# Substitutions in an antibody Fv against a Prevotella thioredoxin-family protein

The target is a thiol-disulfide isomerase or thioredoxin from unclassified Prevotella.

Target (residues unprefixed): MKTIRNIYALLLCLLMMGCSSINEDNDVVERIVVGDHVPSFSVGVVDHGAPATFSTSHLTGETVIVFFSTKCGDCKRELPELNDYYLRHKDDPGFQMVAISRAEGEELVAPFWEEYGLEIPYSAQTDRHVYDLFASSIIPRVYFVSAQGIVTRVLIENFEVGE

Starting Fv (heavy chain H:, light chain L:, each numbered sequentially): VH: DVKLVESGGGLVKLGGSLKLSCAASGFTFSKSWMSWVRQTPEKRLELVAVIIRNGATTYYPDTVKGRFTISRDNAQNTLYLQMSSLKSEDTALYYCARISPGLGFAIDYWGQGTTLTVSS VL: DVVMTQTPLSLPVSLGDQASISCRSSQSLVSILGINNLHWYLQKPGQSPKLLIYKASNRFSGVPDRFSGSGSGTDFTLKISRVEAEDLGVYFCSQSLDLDITFGGGTKLEIK

The predicted pose of the binder on its target:
Amino acid sequence: MKTIRNIYALLLCLLMMGCSSINEDNDVVERIVVGDHVPSFSVGVVDHGAPATFSTSHLTGETVIVFFSTKCGDCKRELPELNDYYLRHKDDPGFQMVAISRAEGEELVAPFWEEYGLEIPYSAQTDRHVYDLFASSIIPRVYFVSAQGIVTRVLIENFEVGE
Amino acid sequence: DVKLVESGGGLVKLGGSLKLSCAASGFTFSKSWMSWVRQTPEKRLELVAVIIRNGATTYYPDTVKGRFTISRDNAQNTLYLQMSSLKSEDTALYYCARISPGLGFAIDYWGQGTTLTVSS
Amino acid sequence: DVVMTQTPLSLPVSLGDQASISCRSSQSLVSILGINNLHWYLQKPGQSPKLLIYKASNRFSGVPDRFSGSGSGTDFTLKISRVEAEDLGVYFCSQSLDLDITFGGGTKLEIK
Repeated sequence: MKTIRNIYALLLCLLMMGCSSINEDNDVVERIVVGDHVPSFSVGVVDHGAPATFSTSHLTGETVIVFFSTKCGDCKRELPELNDYYLRHKDDPGFQMVAISRAEGEELVAPFWEEYGLEIPYSAQTDRHVYDLFASSIIPRVYFVSAQGIVTRVLIENFEVGE
Repeated sequence: DVKLVESGGGLVKLGGSLKLSCAASGFTFSKSWMSWVRQTPEKRLELVAVIIRNGATTYYPDTVKGRFTISRDNAQNTLYLQMSSLKSEDTALYYCARISPGLGFAIDYWGQGTTLTVSS
Repeated sequence: DVVMTQTPLSLPVSLGDQASISCRSSQSLVSILGINNLHWYLQKPGQSPKLLIYKASNRFSGVPDRFSGSGSGTDFTLKISRVEAEDLGVYFCSQSLDLDITFGGGTKLEIK
């Protein structure tokens, strides 16, 4: 089902480009959109200094997945607000939230969490493999996922919105 | 019972230097984002500097970058502003201020201020 | 830099009147979560500024409900439903999209 929909999305993007594949560098490639089933993955996380696991196969309520980098200016602005969201919702039944780095290890993420006072469970991924399941470019990215594994909301950098 | 008390202001000649201090109490200083904000004789408010919890991250507007240095001593609950190469437009009332990231980076508490006058 | 423009510069009122103060920013103040990073401060005579409204519309602790903030994006309004003597002073709006915080020029609320 997802594979067939992804093929249609790719074909539609190709038709809408019209003139040339040379302009691919200007395209934001959204691999996951609202209505899609969240990609399958499992990662180790750090939660208040303790190891834990997050998996998209065991969703129990609203789940929020954040992609970031500690060197991204917009991430530095948005992570404190996302942390406030986490603190307000962390005790909601079944709620989960995880912040997943894009190709940044623990040696960069852990000091950043301490410096910024962040409490969101984080997963310091030294490569892009999990991020690439969702998108090809742009951070921060926030994916809201239902207990049934359906993406209900996607928040990315401000970009032009049609009236 | 958040309390911020600035000190160290005074009269300084053009091109001179001065260090301001701010004693903090009533909150966990080491976990707080801190700043200096000044109020000019024309009553305009201007950010001077920001420093995050352990001091690894600082910010300065272009008007003071390279001349002013914000620092903190978390063991002593004290914020500092080292000013050098002072100009007449640096004459102002300097406030120690706490930034709350959870309130959209609002300044939720201000001290009483300490006055810097730069004379020719 | 984000430029903050307040109007009016001076607002004479009678006690009990409604007051309205406008603040405009040179760029949108909306965060990724839809939060407006616009704040209001009151500086009473002889005092330091104090936080009044944060995130455009939220009253800070201890602020009376006669104060309300509204607006989004670039245009924001502070309203006082019934002005009291303790409300007199200078009102500043401020933006904090990131660490480069900037302030409006102030609006002096004073008795007619």

All structures, and the effect of every substitution, are inferred from computational predictions rather than measured.

## Round 1: H:Gly104Tyr and L:Ser31Ala

H:Gly104Tyr with L:Ser31Ala is predicted to impair binding severely. Both original residues sit by Glu81, which H:Gly104 in CDR-H3 grazes and L:Ser31 in CDR-L1 hydrogen-bonds. The variant cannot be placed reliably, but alanine lacks the bonding hydroxyl and tyrosine may crowd the helix.

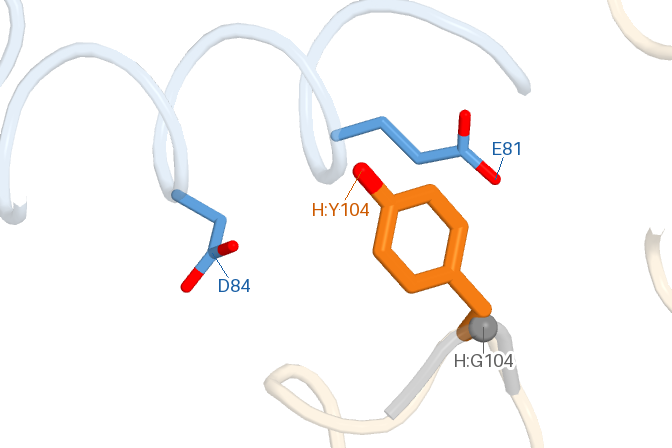
H:Gly104Tyr overlaid on the incumbent's pose near Glu81 and Asp84, with the old residue gray, the new orange and the target's residues blue. Dashes in these pictures mark polar contacts in a single prediction; the text follows the consensus of the predictions, so the two can differ.

## Round 2: L:Ser31Ile and L:Ile32Val

Predicted affinity falls steeply with L:Ser31Ile and L:Ile32Val. No trustworthy complex emerges. The hydroxyl serving Glu81 is again removed, and valine may shorten the reach of L:Ile32, which rests against Glu78 and the strand residues Leu155 and Ile156.

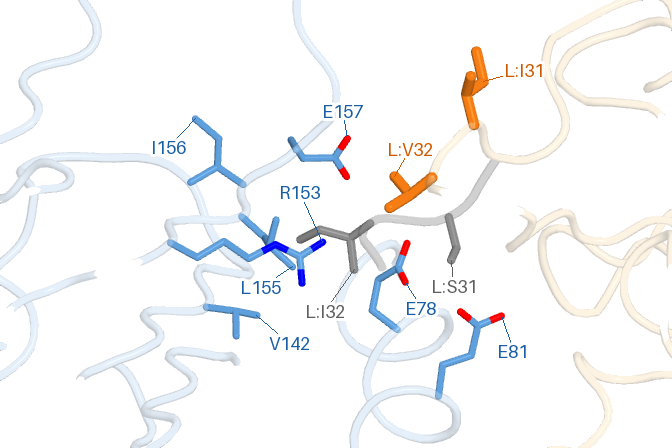
L:Ser31Ile and L:Ile32Val overlaid on the incumbent's pose near Glu78, Glu81, Leu155 and Ile156.

## Round 3: H:Gly55Val and L:Leu97Trp

H:Gly55Val and L:Leu97Trp leave predicted affinity about level, so neither is kept. In CDR-L3, tryptophan lies against Arg77 and Phe159, where leucine only brushes Arg77. In CDR-H2, H:Asn54 and H:Ala56 lose backbone hydrogen bonds to Glu115, while H:Thr57 gains a bond to it. These changes may cancel.

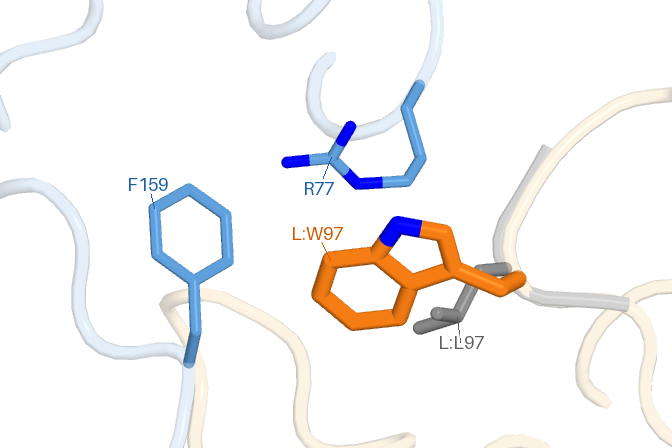
L:Leu97Trp beside Arg77 and Phe159.

## Round 4: L:Ile32Ser and L:Leu97Pro

A large predicted loss follows L:Ile32Ser and L:Leu97Pro. The binding geometry becomes uncertain. Serine plausibly gives up nonpolar contact with Leu155 and Ile156, and proline may distort CDR-L3 near Arg77.

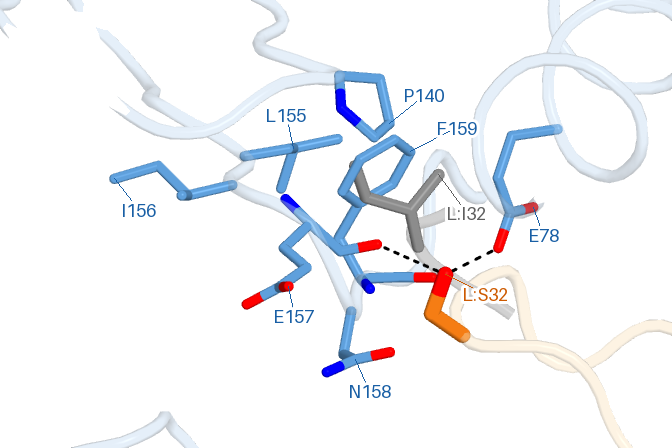
L:Ile32Ser with Glu78, Leu155 and Ile156.

## Round 5: H:Asn54His and H:Thr57Met

H:Asn54His and H:Thr57Met are predicted to impair binding greatly. In the incumbent, both positions hydrogen-bond to Glu115 through their backbones, and the asparagine side chain adds another bond. Larger residues might disturb this loop, but there is no dependable model to show how, or which is responsible.

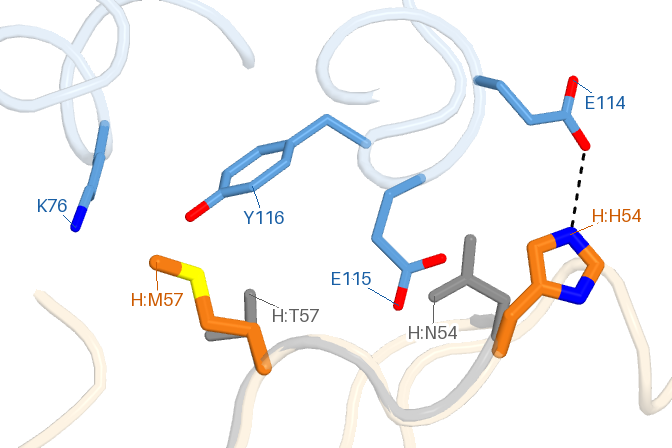
H:Asn54His and H:Thr57Met near Glu114, Glu115 and Tyr116.

## Round 6: H:Phe105Gln and L:Leu97Phe

H:Phe105Gln and L:Leu97Phe bring a large predicted gain, and the variant becomes the incumbent. H:Phe105 lies against Arg77 and Pro80, whereas glutamine merely skims Pro80. Meanwhile L:Phe97 settles onto Arg77, which leucine hardly reaches.

The aromatic partner of Arg77 thus passes from the heavy chain to the light. Rings pair well with arginine's flat guanidinium group, and the new position may offer a better approach, although either substitution could account for the gain.

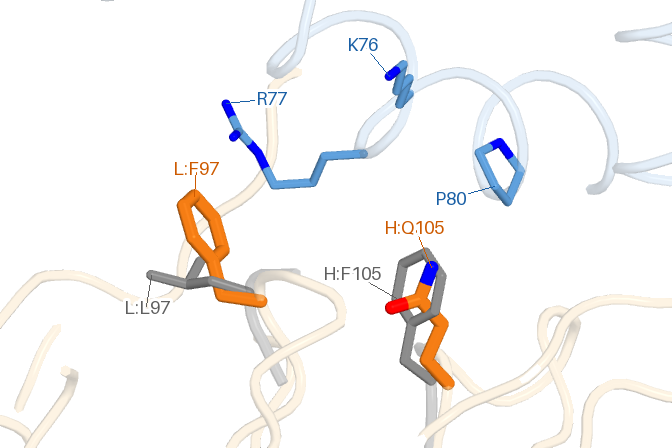
H:Phe105Gln and L:Leu97Phe with Lys76, Arg77 and Pro80.

## Round 7: H:Gly55Ala and L:Ile35Tyr

With H:Gly55Ala and L:Ile35Tyr, predicted affinity falls. Alanine, like glycine, scarcely meets Glu115. Tyrosine loses most of the contact L:Ile35 makes with Glu81, suggesting that a compact branched residue fits this helix better.

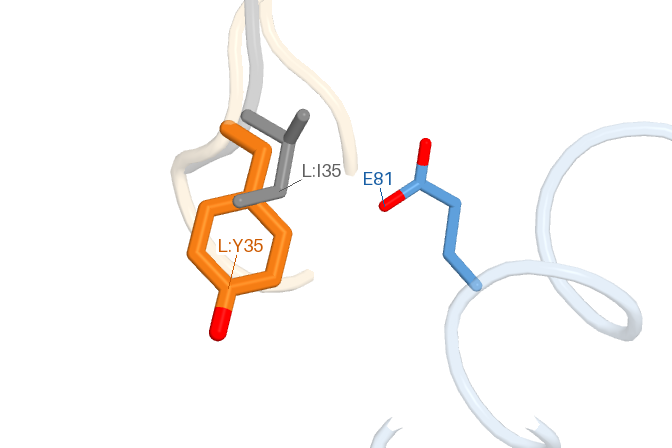
L:Ile35Tyr beside Glu81.

## Round 8: H:Asn54His and L:Ile32Met

H:Asn54His and L:Ile32Met are predicted to improve binding, and both are carried forward. H:Asn54, by now only grazing Glu115, gives way to a histidine that hydrogen-bonds to Glu114 and lies against both glutamates. Its backbone and that of H:Gly55 also bond to Glu115.

Methionine keeps isoleucine's contacts, including the backbone bond to Glu78, and extends to Pro140, Val142 and Glu157. Its flexible chain seems suited to this largely nonpolar patch. Neither contribution is isolated, but the loss in round 5 now appears to reflect H:Thr57Met or the earlier background rather than histidine as such.

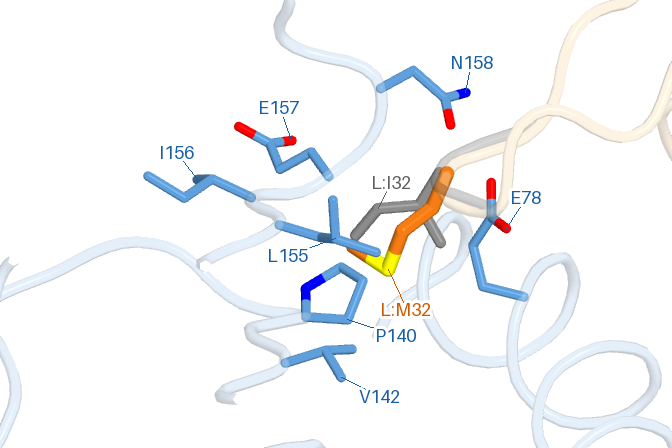
L:Ile32Met among Glu78, Pro140, Val142, Leu155, Ile156 and Glu157.

## Round 9: L:Met32Ala and L:Leu33Phe

Predicted affinity falls sharply with L:Met32Ala and L:Leu33Phe. Alanine retains only Glu78, vacating the nonpolar patch, while phenylalanine keeps Leu82 but exchanges Glu81 for Leu155. The Fv shifts, and L:Ser31 and L:Asn37 lose their hydrogen bonds to Glu81. A new L:Ser31 bond to Glu78 and an L:Lys55 salt bridge to Glu81 apparently cannot compensate.

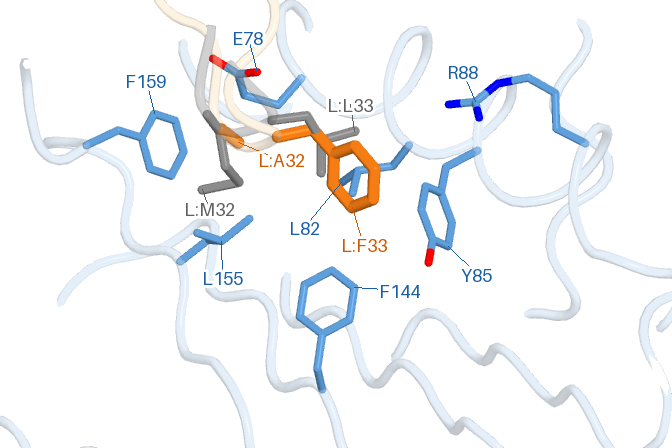
L:Met32Ala and L:Leu33Phe with Glu78, Leu82 and Leu155.

## Round 10: H:Ile52Arg and L:Phe97Glu

H:Ile52Arg and L:Phe97Glu produce a large predicted loss. Yet the new contacts look attractive: arginine stays against Glu115 and Tyr116 and hydrogen-bonds to the latter, and glutamate forms a salt bridge with Arg77. Elsewhere Glu81 trades its L:Ser31 bond for a bridge to L:Lys55. The contacts do not readily explain the result; stripping water from the new charges may cost more than pairing repays.

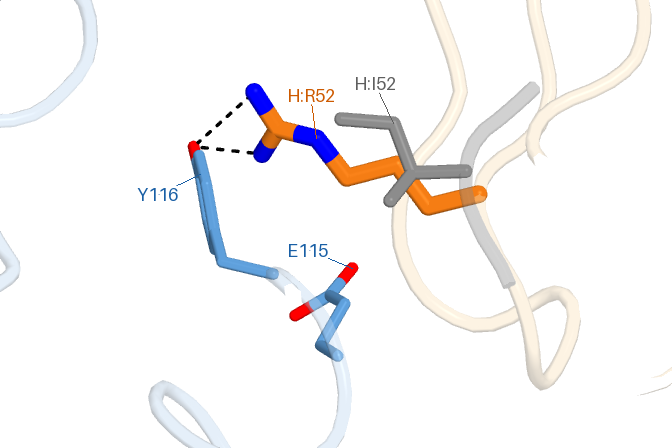
H:Ile52Arg beside Glu115 and Tyr116.

## Round 11: H:Ala56Glu and L:Phe97Tyr

H:Ala56Glu and L:Phe97Tyr make little difference to predicted binding, and the incumbent stands. Tyrosine preserves the ring against Arg77. Glutamate brings a like charge near Glu115 but keeps the backbone bond, which may be what matters here.

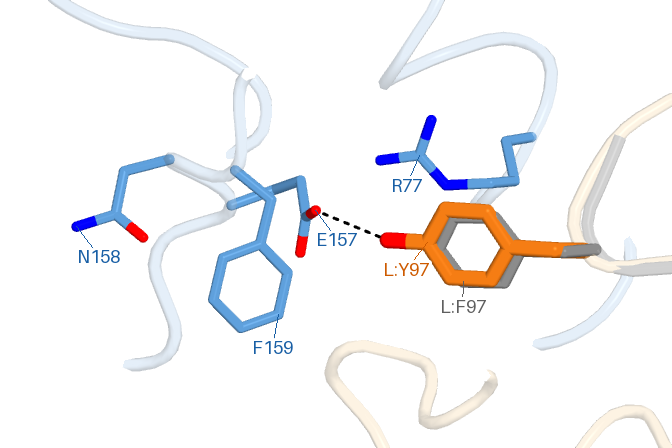
L:Phe97Tyr near Arg77 and Phe159.

## Round 12: H:Thr57Val and L:Ile35Val

Predicted affinity holds roughly steady under H:Thr57Val and L:Ile35Val, which are not adopted. H:Val57 maintains the backbone bond to Glu115 and the contact with Tyr116, so threonine's hydroxyl seems dispensable. L:Val35 still sits against Glu81. Both substitutions conserve a beta-branched shape.

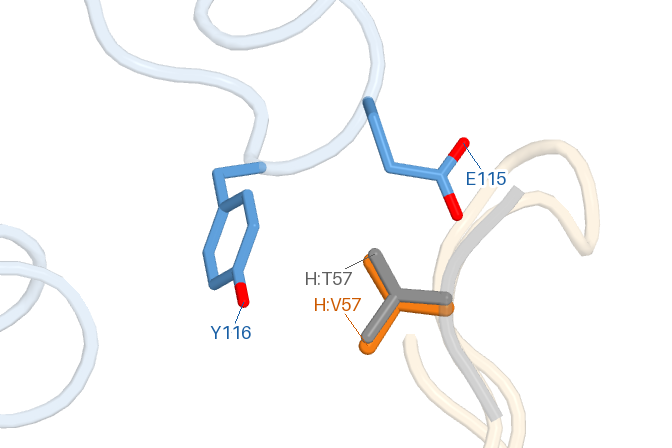
H:Thr57Val with Glu115 and Tyr116.

## Round 13: L:Ser31Thr and L:Met32Arg

L:Ser31Thr with L:Met32Arg is predicted to impair binding. Despite its hydroxyl, threonine does not reproduce serine's bond to Glu81. Arginine hydrogen-bonds to the Ile156 backbone but loses Val142, Leu155 and the backbone bond to Glu78, perhaps because its charged tip avoids nonpolar surroundings.

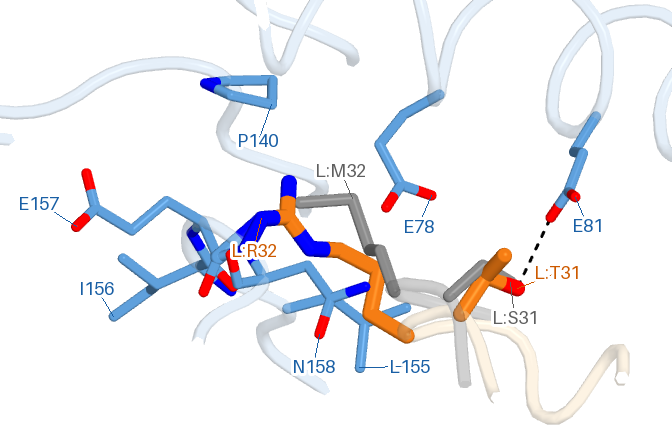
L:Ser31Thr and L:Met32Arg near Glu78, Glu81, Leu155 and Ile156.

## Round 14: H:Ile52Leu and L:Leu33Tyr

H:Ile52Leu and L:Leu33Tyr cause a steep predicted loss. Without a credible pose, the reasons are conjecture. Tyrosine may be too bulky where L:Leu33 meets Glu81 and Leu82, and altered branching at H:52 may spoil the fit against Glu115 and Tyr116.

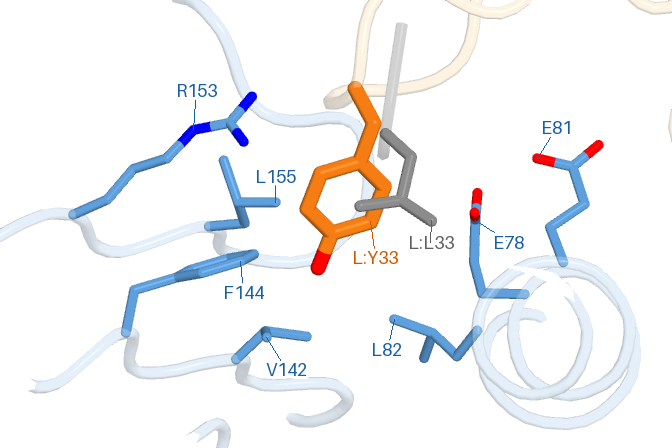
L:Leu33Tyr overlaid on the incumbent's pose near Glu81, Leu82, Phe144 and Leu155.

## The final design and what the predictions favor

The best design is the round 8 variant, carrying H:Asn54His, H:Phe105Gln, L:Ile32Met and L:Leu97Phe. It shows a large predicted gain over the start, with a confidently modelled interface.

Final Fv: VH: DVKLVESGGGLVKLGGSLKLSCAASGFTFSKSWMSWVRQTPEKRLELVAVIIRHGATTYYPDTVKGRFTISRDNAQNTLYLQMSSLKSEDTALYYCARISPGLGQAIDYWGQGTTLTVSS VL: DVVMTQTPLSLPVSLGDQASISCRSSQSLVSMLGINNLHWYLQKPGQSPKLLIYKASNRFSGVPDRFSGSGSGTDFTLKISRVEAEDLGVYFCSQSFDLDITFGGGTKLEIK

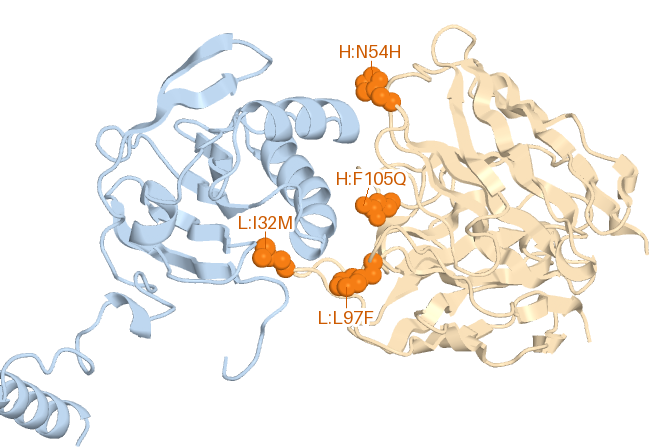
The final complex, with the target pale blue, the Fv pale orange and the substituted side chains as orange spheres.

The predictions favor three areas of contact, though paired substitutions leave individual preferences tentative. In CDR-L1, they favor a long, flexible, nonpolar residue at L:32 reaching Pro140, Val142 and Leu155, with leucine at L:33 and isoleucine or valine at L:35. L:Ser31 and L:Asn37 hydrogen-bond to Glu81, while L:Lys55 in CDR-L2 pairs with Asp84.

At Arg77, they favor phenylalanine or tyrosine at L:97 beside a salt bridge from L:Asp98, with glutamine at H:105. In CDR-H2, they favor backbone bonds from H:54 through H:57 to Glu115 and histidine at H:54 for Glu114, with H:Ile52 joining H:Trp33 of CDR-H1 against Tyr116.

They disfavor variants that replace L:Ser31, shorten or charge L:32, put aromatic rings at L:33 or L:35, or exchange the nonpolar residues at H:52 and L:97 for charged ones, even when a salt bridge results.